Researcher: The target is the ribonuclease P protein component from a Patescibacteria bacterium, and the binder is a 91-residue miniprotein.

Target sequence: MLKKANRINTTRELQKVYRGGKTLHTPALVVKFVAKLKTRIGFVISKKVSKQAVTRNRIKRVLREFMRVSIKKIQPGDYMIVVKPGADKYETFLIREQLEKSLKRSGLWQE

Starting binder: MSIEELSEEEKQELLDGFAMLLSVIAEFISPEIAERGSKIFEKIMKGDEEAFKEFNEFLKENDLDFEYFDEDSPYRYIFDIDKGEFYIEKQ

Modelled complex:
């Protein structure tokens, strides 16, 4: 039988791989960043933000396009952008502004 | 485009995206949900391609839209809750 230590939670093992990053909080977003040689971008949004697919897709599209045009201006690395419940109370341009300001204030924006 | 059409390098890109997603779920959503997803992810890493379908169902069960792309890849990887499956788009 495996010892208790050999049954280490796989979740914690995954978190070890992504240690050393920054976490940015805005009213609508959480951004997890881990420095790497090239940039990878992910978005997570749940139905708790909106049951309407059109709303969720609009938020993702605005943030995706902002990150895509920003790739050469931000520190290389992994960005996972989590849209928080309650984000749908903001106009989408305000959510984009929250993201932009957070990247600039955190030092990840490299003009 | 379907997962079966991906090269080995493209499959690895998708797996990297899954690892990022599970880390975020564990930290900001639910460690318990992330653990369930990680067990499925382990099957995929061992070469069980049917586990991709299982991971798809895992995301659907937890009502999570997910989207991921690499700056060098011509593809964007999407799980759309409303369609209930992964698909791939050129960007």
């Amino acid at each position: 039988m495996l010892k208790k230590a050999n049954r280490i939670n796989t979740t914690r093992e995954l978190q070890k791989v992504y240690r050393g990053g920054k976490t940015l909080h805005t009213p609508a977003l959480v951004v997890k960043f881990v420095a790497k040689l090239k940039t990878r971008i992910g978005f997570v949004i749940s139905k708790k933000v909106s049951k309407q697919a059109v709303t969720r897709n609009r938020i993702k599209r605005v943030l995706r396009e902002f990150m895509r045009v920003s790739i050469k201006k931000i520190q290389p690395g992994d960005y996972m952008i989590v849209v928080k419940p309650g984000a749908d109370k903001y106009e989408t341009f305000l959510i984009r502004e929250q993201l932009e300001k957070s990247l600039k204030r955190s030092g990840l924006w490299q003009e | 485009m379907s997962i079966e059409e991906l090269s080995e390098e493209e499959k690895q890109e998708l797996l990297d995206g899954f690892a990022m997603l599970l880390s975020v779920i564990a930290e900001f959503i639910s460690p318990e949900i992330a653990e369930r997803g990680s067990k499925i992810f382990e099957k995929i890493m061992k070469g069980d391609e049917e586990a991709f379908k299982e991971f798809n169902e895992f995301l659907k069960e937890n009502d999570l839209d997910f989207e991921y792309f690499d700056e060098d890849s011509p593809y964007r990887y999407i799980f759309d809750i409303d369609k209930g499956e992964f698909y791939i788009e050129k960007q």

How does this design sit on the target?

Modeller: All structures and binding effects here are computed predictions, not measurements. The binder's first strand pairs with a target strand, with backbone hydrogen bonds from binder Asp65, Glu67 and Phe69 to target Ile45, Phe43 and Ile41. Acidic binder side chains meet target Lys38, Arg56 and Arg64 along the way. The binder's first helix lays Met20, Val24 and Phe28 across a target surface that includes Tyr18, Val30, Met80 and Val82.

Researcher: Call the best binder so far the parent. What does mutating its Asp63 to Tyr do?

Modeller: The mutant scores about level with the parent and is not kept. Either residue, in the loop before the first strand, rests against target Lys47 and shares a backbone hydrogen bond with it. That bond needs no particular side chain, which may explain the tolerance.

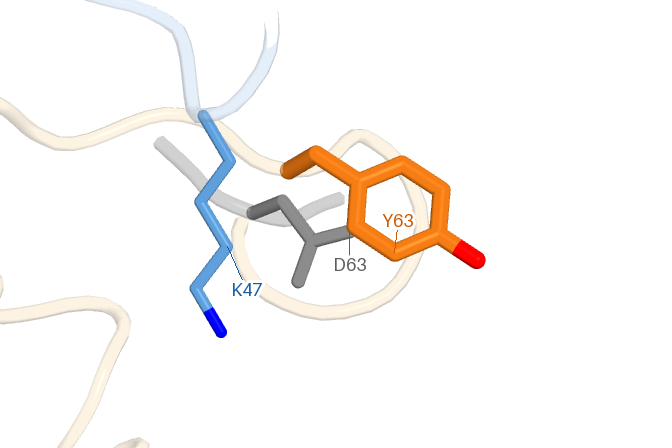
Binder Asp63 to Tyr beside target Lys47, with the old side chain gray, the new one orange and target residues blue. Each close-up shows one of several predicted models, with close polar atoms joined by dashes; a bond that most other predictions lack is treated as absent in the text.

Researcher: What about Leu22 to Met, in the first helix?

Modeller: It is predicted to impair binding, so leucine stays. Leucine lies against target Leu14, whereas methionine finds no lasting partner. Binder Phe41 picks up target Leu14, but binder Leu21 loses target Val44. A branched side chain may fit here better than a flexible, unbranched one.

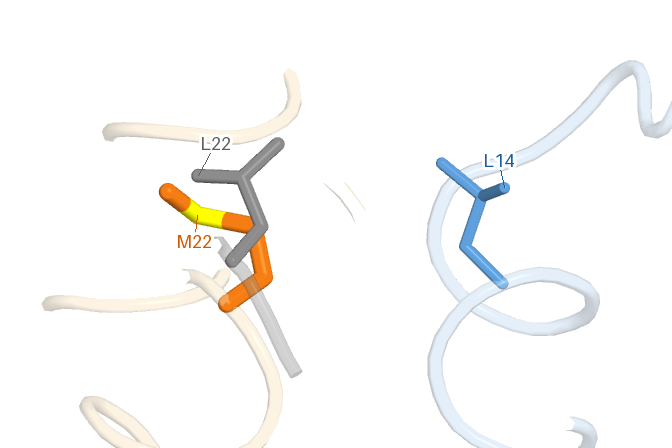
Binder Leu22 to Met, with target Leu14.

Researcher: And Phe28 to Tyr, further along that helix?

Modeller: Predicted binding is essentially unchanged, and the parent stands. Phenylalanine touches target Thr23, Val30 and Lys32. Tyrosine adds a hydrogen bond to target Thr23 and trades Lys32 for His25, while binder Glu71 loses a hydrogen bond to target Thr39. The gains and losses may cancel.

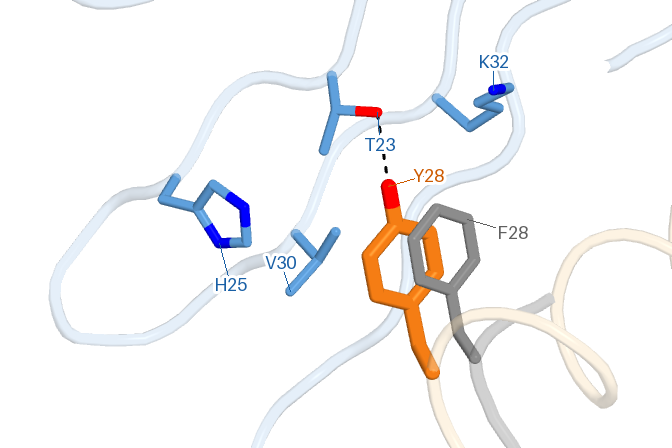
Binder Phe28 to Tyr, with target Thr23, His25, Val30 and Lys32.

Researcher: How does Leu64 to Lys fare?

Modeller: It scores far below the parent and is dropped. Leucine opens the first strand, nestled against target Ser46, while lysine only grazes target Val44, Ile45 and Ser46. The binder shifts, and its distant Glu71 loses hydrogen bonds to the backbone of target Thr39. Leucine's shape and nonpolar character may help seat the whole strand.

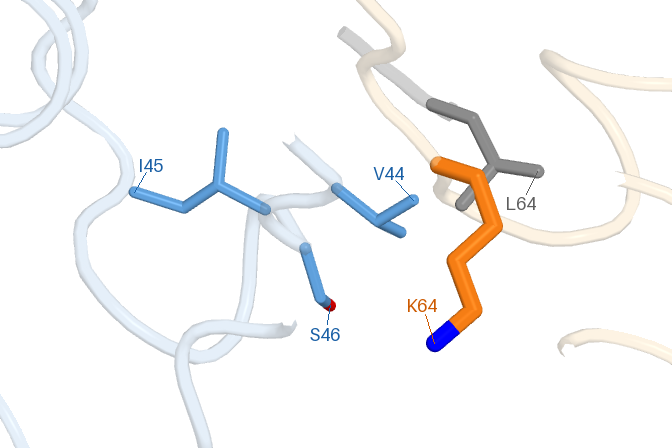
Binder Leu64 to Lys, with target Val44, Ile45 and Ser46.

Researcher: What happens with Met45 to Lys, in the second helix?

Modeller: This mutation is predicted to improve binding, and the mutant becomes the parent. Neither residue has a persistent contact with the target, so the contacts do not explain the gain.

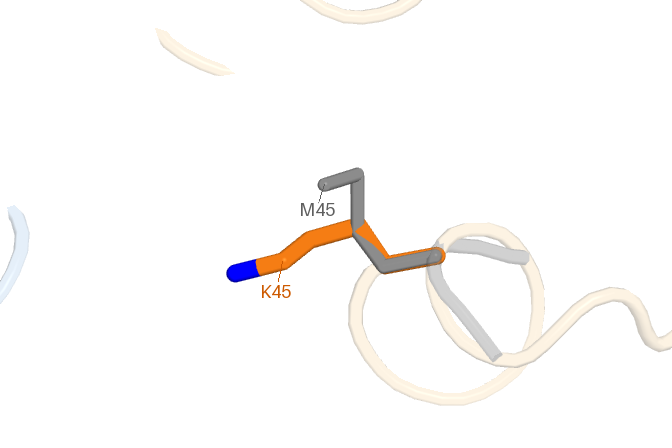
Binder Met45 to Lys, with no target residue near enough to draw.

Researcher: What about Leu22 to Ile?

Modeller: It scores on a par with the new parent and is not adopted. Isoleucine touches target Leu14 as leucine does, consistent with a branched hydrophobic residue suiting this spot.

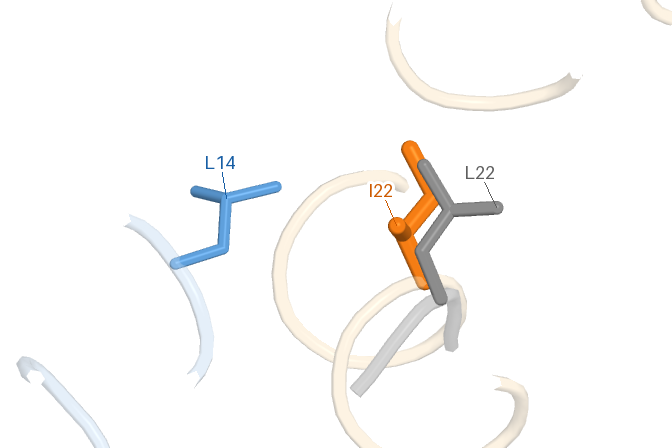
Binder Leu22 to Ile, with target Leu14.

Researcher: And Glu67 to Trp, in the middle of the first strand?

Modeller: Binding is predicted to be severely impaired, so glutamate remains. Tryptophan still touches target Phe43 and Arg64, but loses the backbone hydrogen bond to Phe43 and the salt bridges to target Lys60 and Arg64. Binder Val24 and Phe66 also lose packing. The bulky ring probably disturbs the strand pairing.

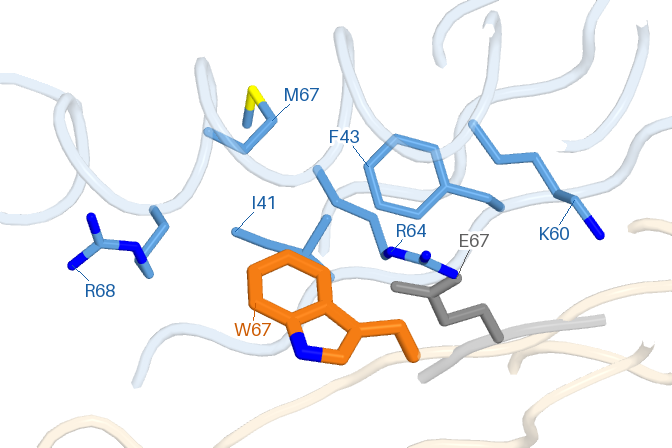
Binder Glu67 to Trp, with target residues including Phe43, Lys60 and Arg64.

Researcher: What does Asp65 to Glu do on the same strand?

Modeller: It scores above the parent and is carried forward alongside Lys45. The backbone bond to target Ile45 and the salt bridge to target Arg56 persist, while packing moves from Ile45 to Arg56. Glutamate also pairs with target Lys60, although binder Asp82 loses its bridge to Arg56. The extra methylene plausibly gives the carboxylate better reach into this basic patch.

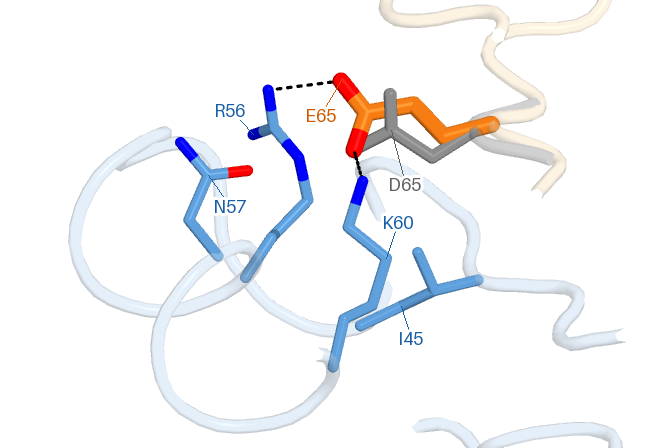
Binder Asp65 to Glu, with target Ile45, Arg56, Asn57 and Lys60.

Researcher: How about Tyr68 to Phe?

Modeller: There is little predicted difference, and the parent is retained. Tyrosine leans from the first strand onto target Arg40, while phenylalanine only brushes target Ile41 and Gly42. Some contacts elsewhere also go, yet the hydroxyl appears dispensable.

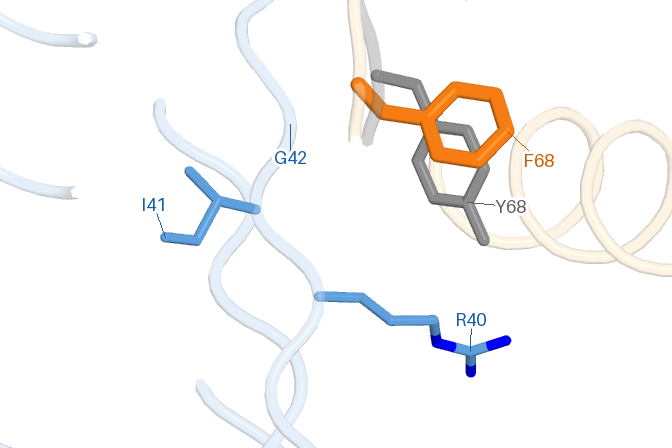
Binder Tyr68 to Phe, with target Arg40, Ile41 and Gly42.

Researcher: And Ala26 to Asn, in the first helix?

Modeller: The mutant roughly ties with the parent, so alanine stays. Contact moves from target Gln15 to Leu14, and binder Ser38 loses its hydrogen bond to target Thr11. The new amide gains no hydrogen bond to the target.

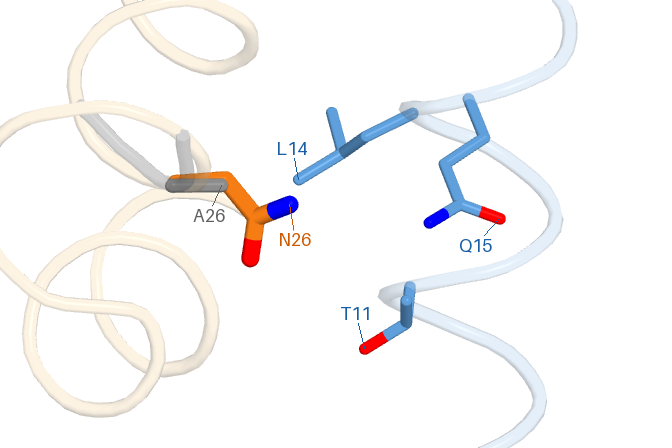
Binder Ala26 to Asn, with target Thr11, Leu14 and Gln15.

Researcher: What comes of Phe69 to Tyr?

Modeller: Predicted binding holds steady, and the mutation is not kept. This strand residue retains its backbone bond and packing with target Ile41 but leaves target Arg64, and binder Gln91 parts from target Arg68. The preserved pairing may matter more than those contacts.

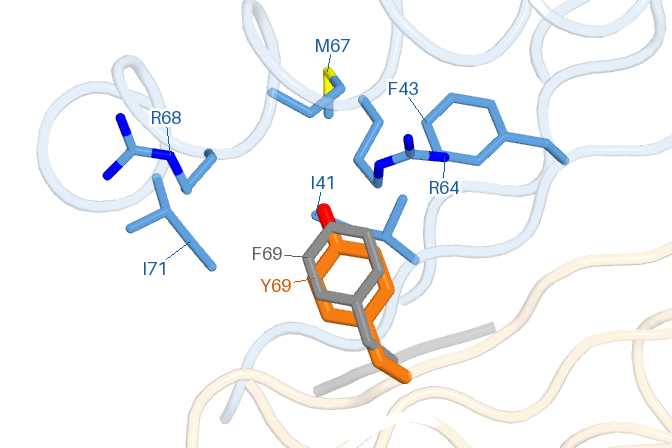
Binder Phe69 to Tyr, with target residues including Ile41, Arg64 and Arg68.

Researcher: What about Phe66 to Ile, also on that strand?

Modeller: That scores below the parent and is set aside. Phenylalanine reaches target Met80, whereas isoleucine meets target Val44. Binder Leu64 and Tyr68 lose their contacts with target Ser46 and Arg40, respectively. Hydrophobic character alone seems insufficient without the ring's reach.

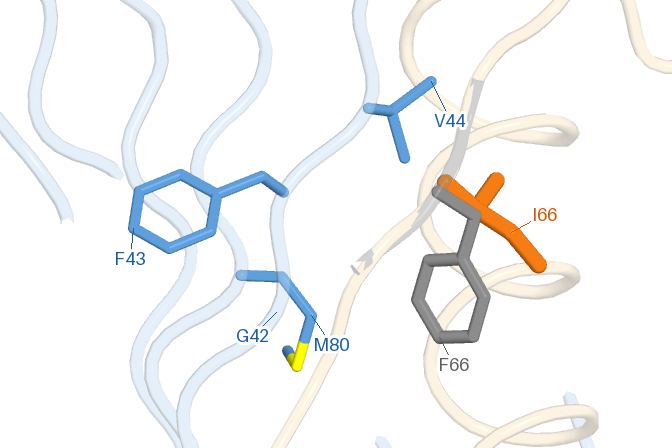
Binder Phe66 to Ile, with target Gly42, Phe43, Val44 and Met80.

Researcher: And Glu5 to Asp?

Modeller: It scores much like the parent, which stays. In this loop near the binder's amino terminus, neither acid engages the target consistently.

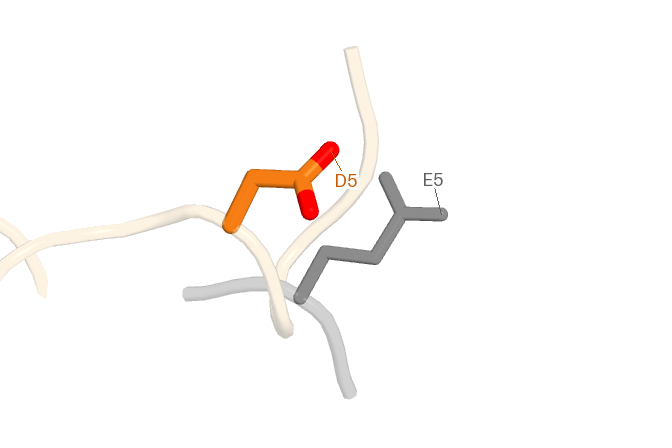
Binder Glu5 to Asp, with no target residue near enough to draw.

Researcher: How does Glu67 to Met fare?

Modeller: It is predicted to leave binding about the same and is not adopted. Methionine gives up the salt bridge to target Arg64, but keeps the backbone bond to target Phe43 and lies along Phe43, Lys60 and Arg64. Binder Asp80 gains a salt bridge to target Lys60. Set beside tryptophan, this suggests that strand pairing matters more here than charge.

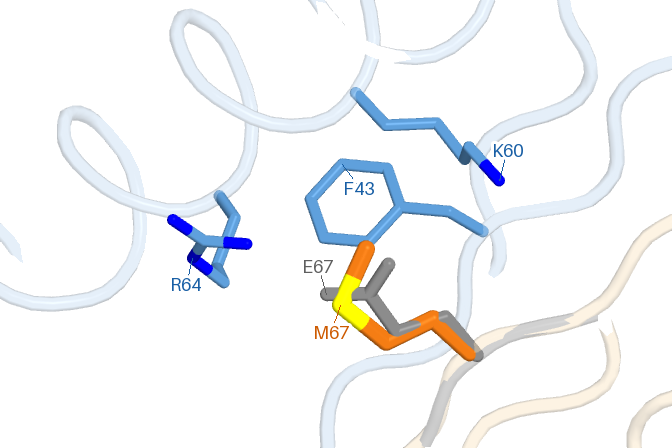
Binder Glu67 to Met, with target Phe43, Lys60 and Arg64.

Researcher: What does Leu64 to Tyr do?

Modeller: The mutant falls far below the parent, so leucine is retained. Both residues touch target Ser46, and the contacts offer no explanation. Since lysine also fares badly, leucine's size and shape may be what counts.

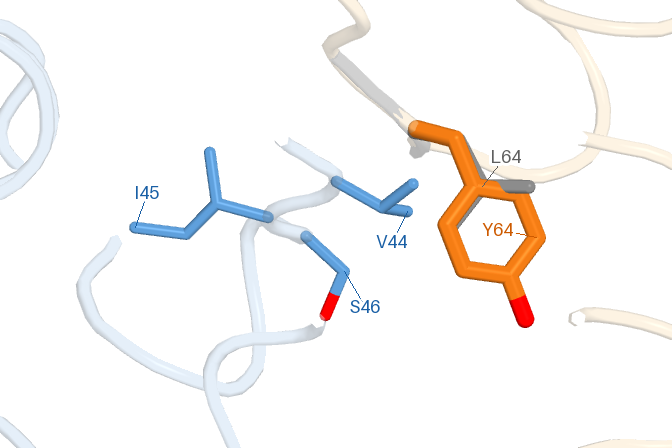
Binder Leu64 to Tyr, with target Val44, Ile45 and Ser46.

Researcher: And Ala34 to Leu, in the second helix?

Modeller: It is predicted to impair binding and is discarded. Alanine skims target Thr11, and leucine skims target Leu14. Although binder Tyr68 gains a hydrogen bond to target Arg40, binder Met20, Ala26 and Phe28 lose contact with target Arg40, Gln15 and Thr23, respectively. The added bulk may nudge the first helix.

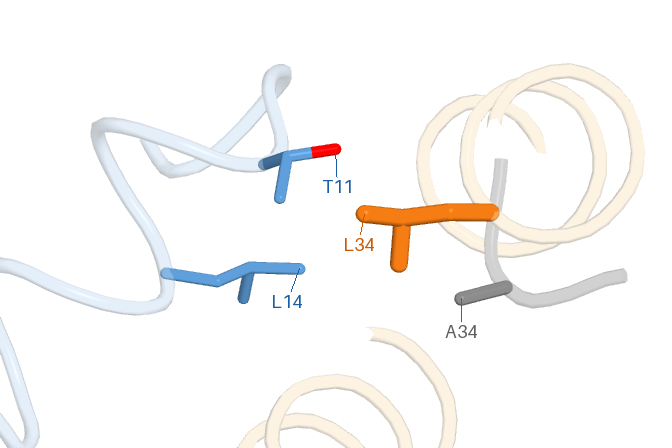
Binder Ala34 to Leu, with target Thr11 and Leu14.

Researcher: What about Asp70 to Pro?

Modeller: Predicted binding hardly moves, and the parent stands. Aspartate sits against target Arg40, while proline makes only glancing contact with target Thr39 and Arg40. Proline often disrupts strands, but here at the strand's end the neighboring backbone bonds survive, which may explain the tolerance.

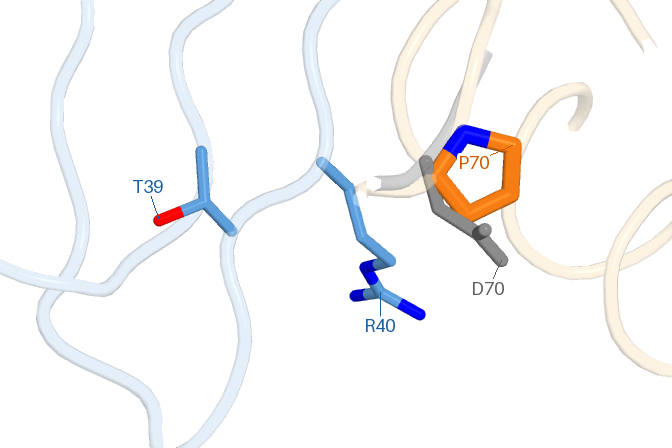
Binder Asp70 to Pro, with target Thr39 and Arg40.

Researcher: Which design comes out best overall?

Modeller: The one carrying Met45 to Lys and Asp65 to Glu. It scores far above the starting design, and its interface is predicted with confidence.

Final binder: MSIEELSEEEKQELLDGFAMLLSVIAEFISPEIAERGSKIFEKIKKGDEEAFKEFNEFLKENDLEFEYFDEDSPYRYIFDIDKGEFYIEKQ

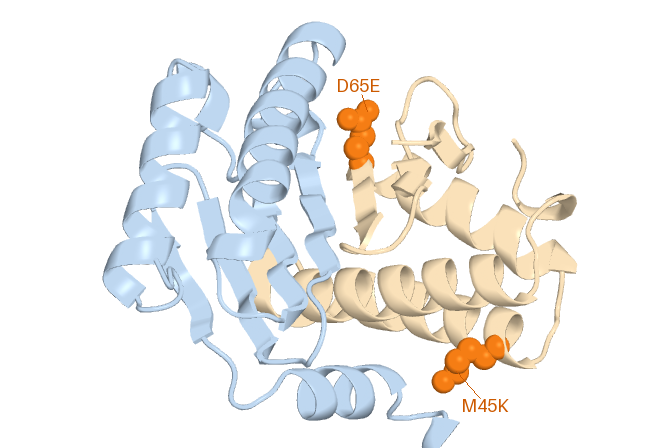
The final complex, with the target pale blue, the binder pale orange and the side chains from Met45 to Lys and Asp65 to Glu as orange spheres.

Researcher: So what does this target want from a binder?

Modeller: The predictions favor a strand paired with the target's backbone through binder positions 65, 67 and 69. Along it, they favor leucine at 64, glutamate at 65 to reach target Arg56 and Lys60, and phenylalanine at 66 to reach target Met80. Position 67 suits a flexible residue, glutamate or methionine, that preserves the pairing.

The first helix supplies hydrophobic contact through binder Met20, Val24 and an aromatic residue at 28, though positions 20 and 24 are untested. Leucine or isoleucine is preferred to methionine at 22. Away from the interface, lysine is favored over methionine at binder position 45, for unclear reasons.

The predictions argue against lysine or tyrosine at 64 and tryptophan at 67 above all, and also against the shorter isoleucine at 66 and the bulkier leucine at 34.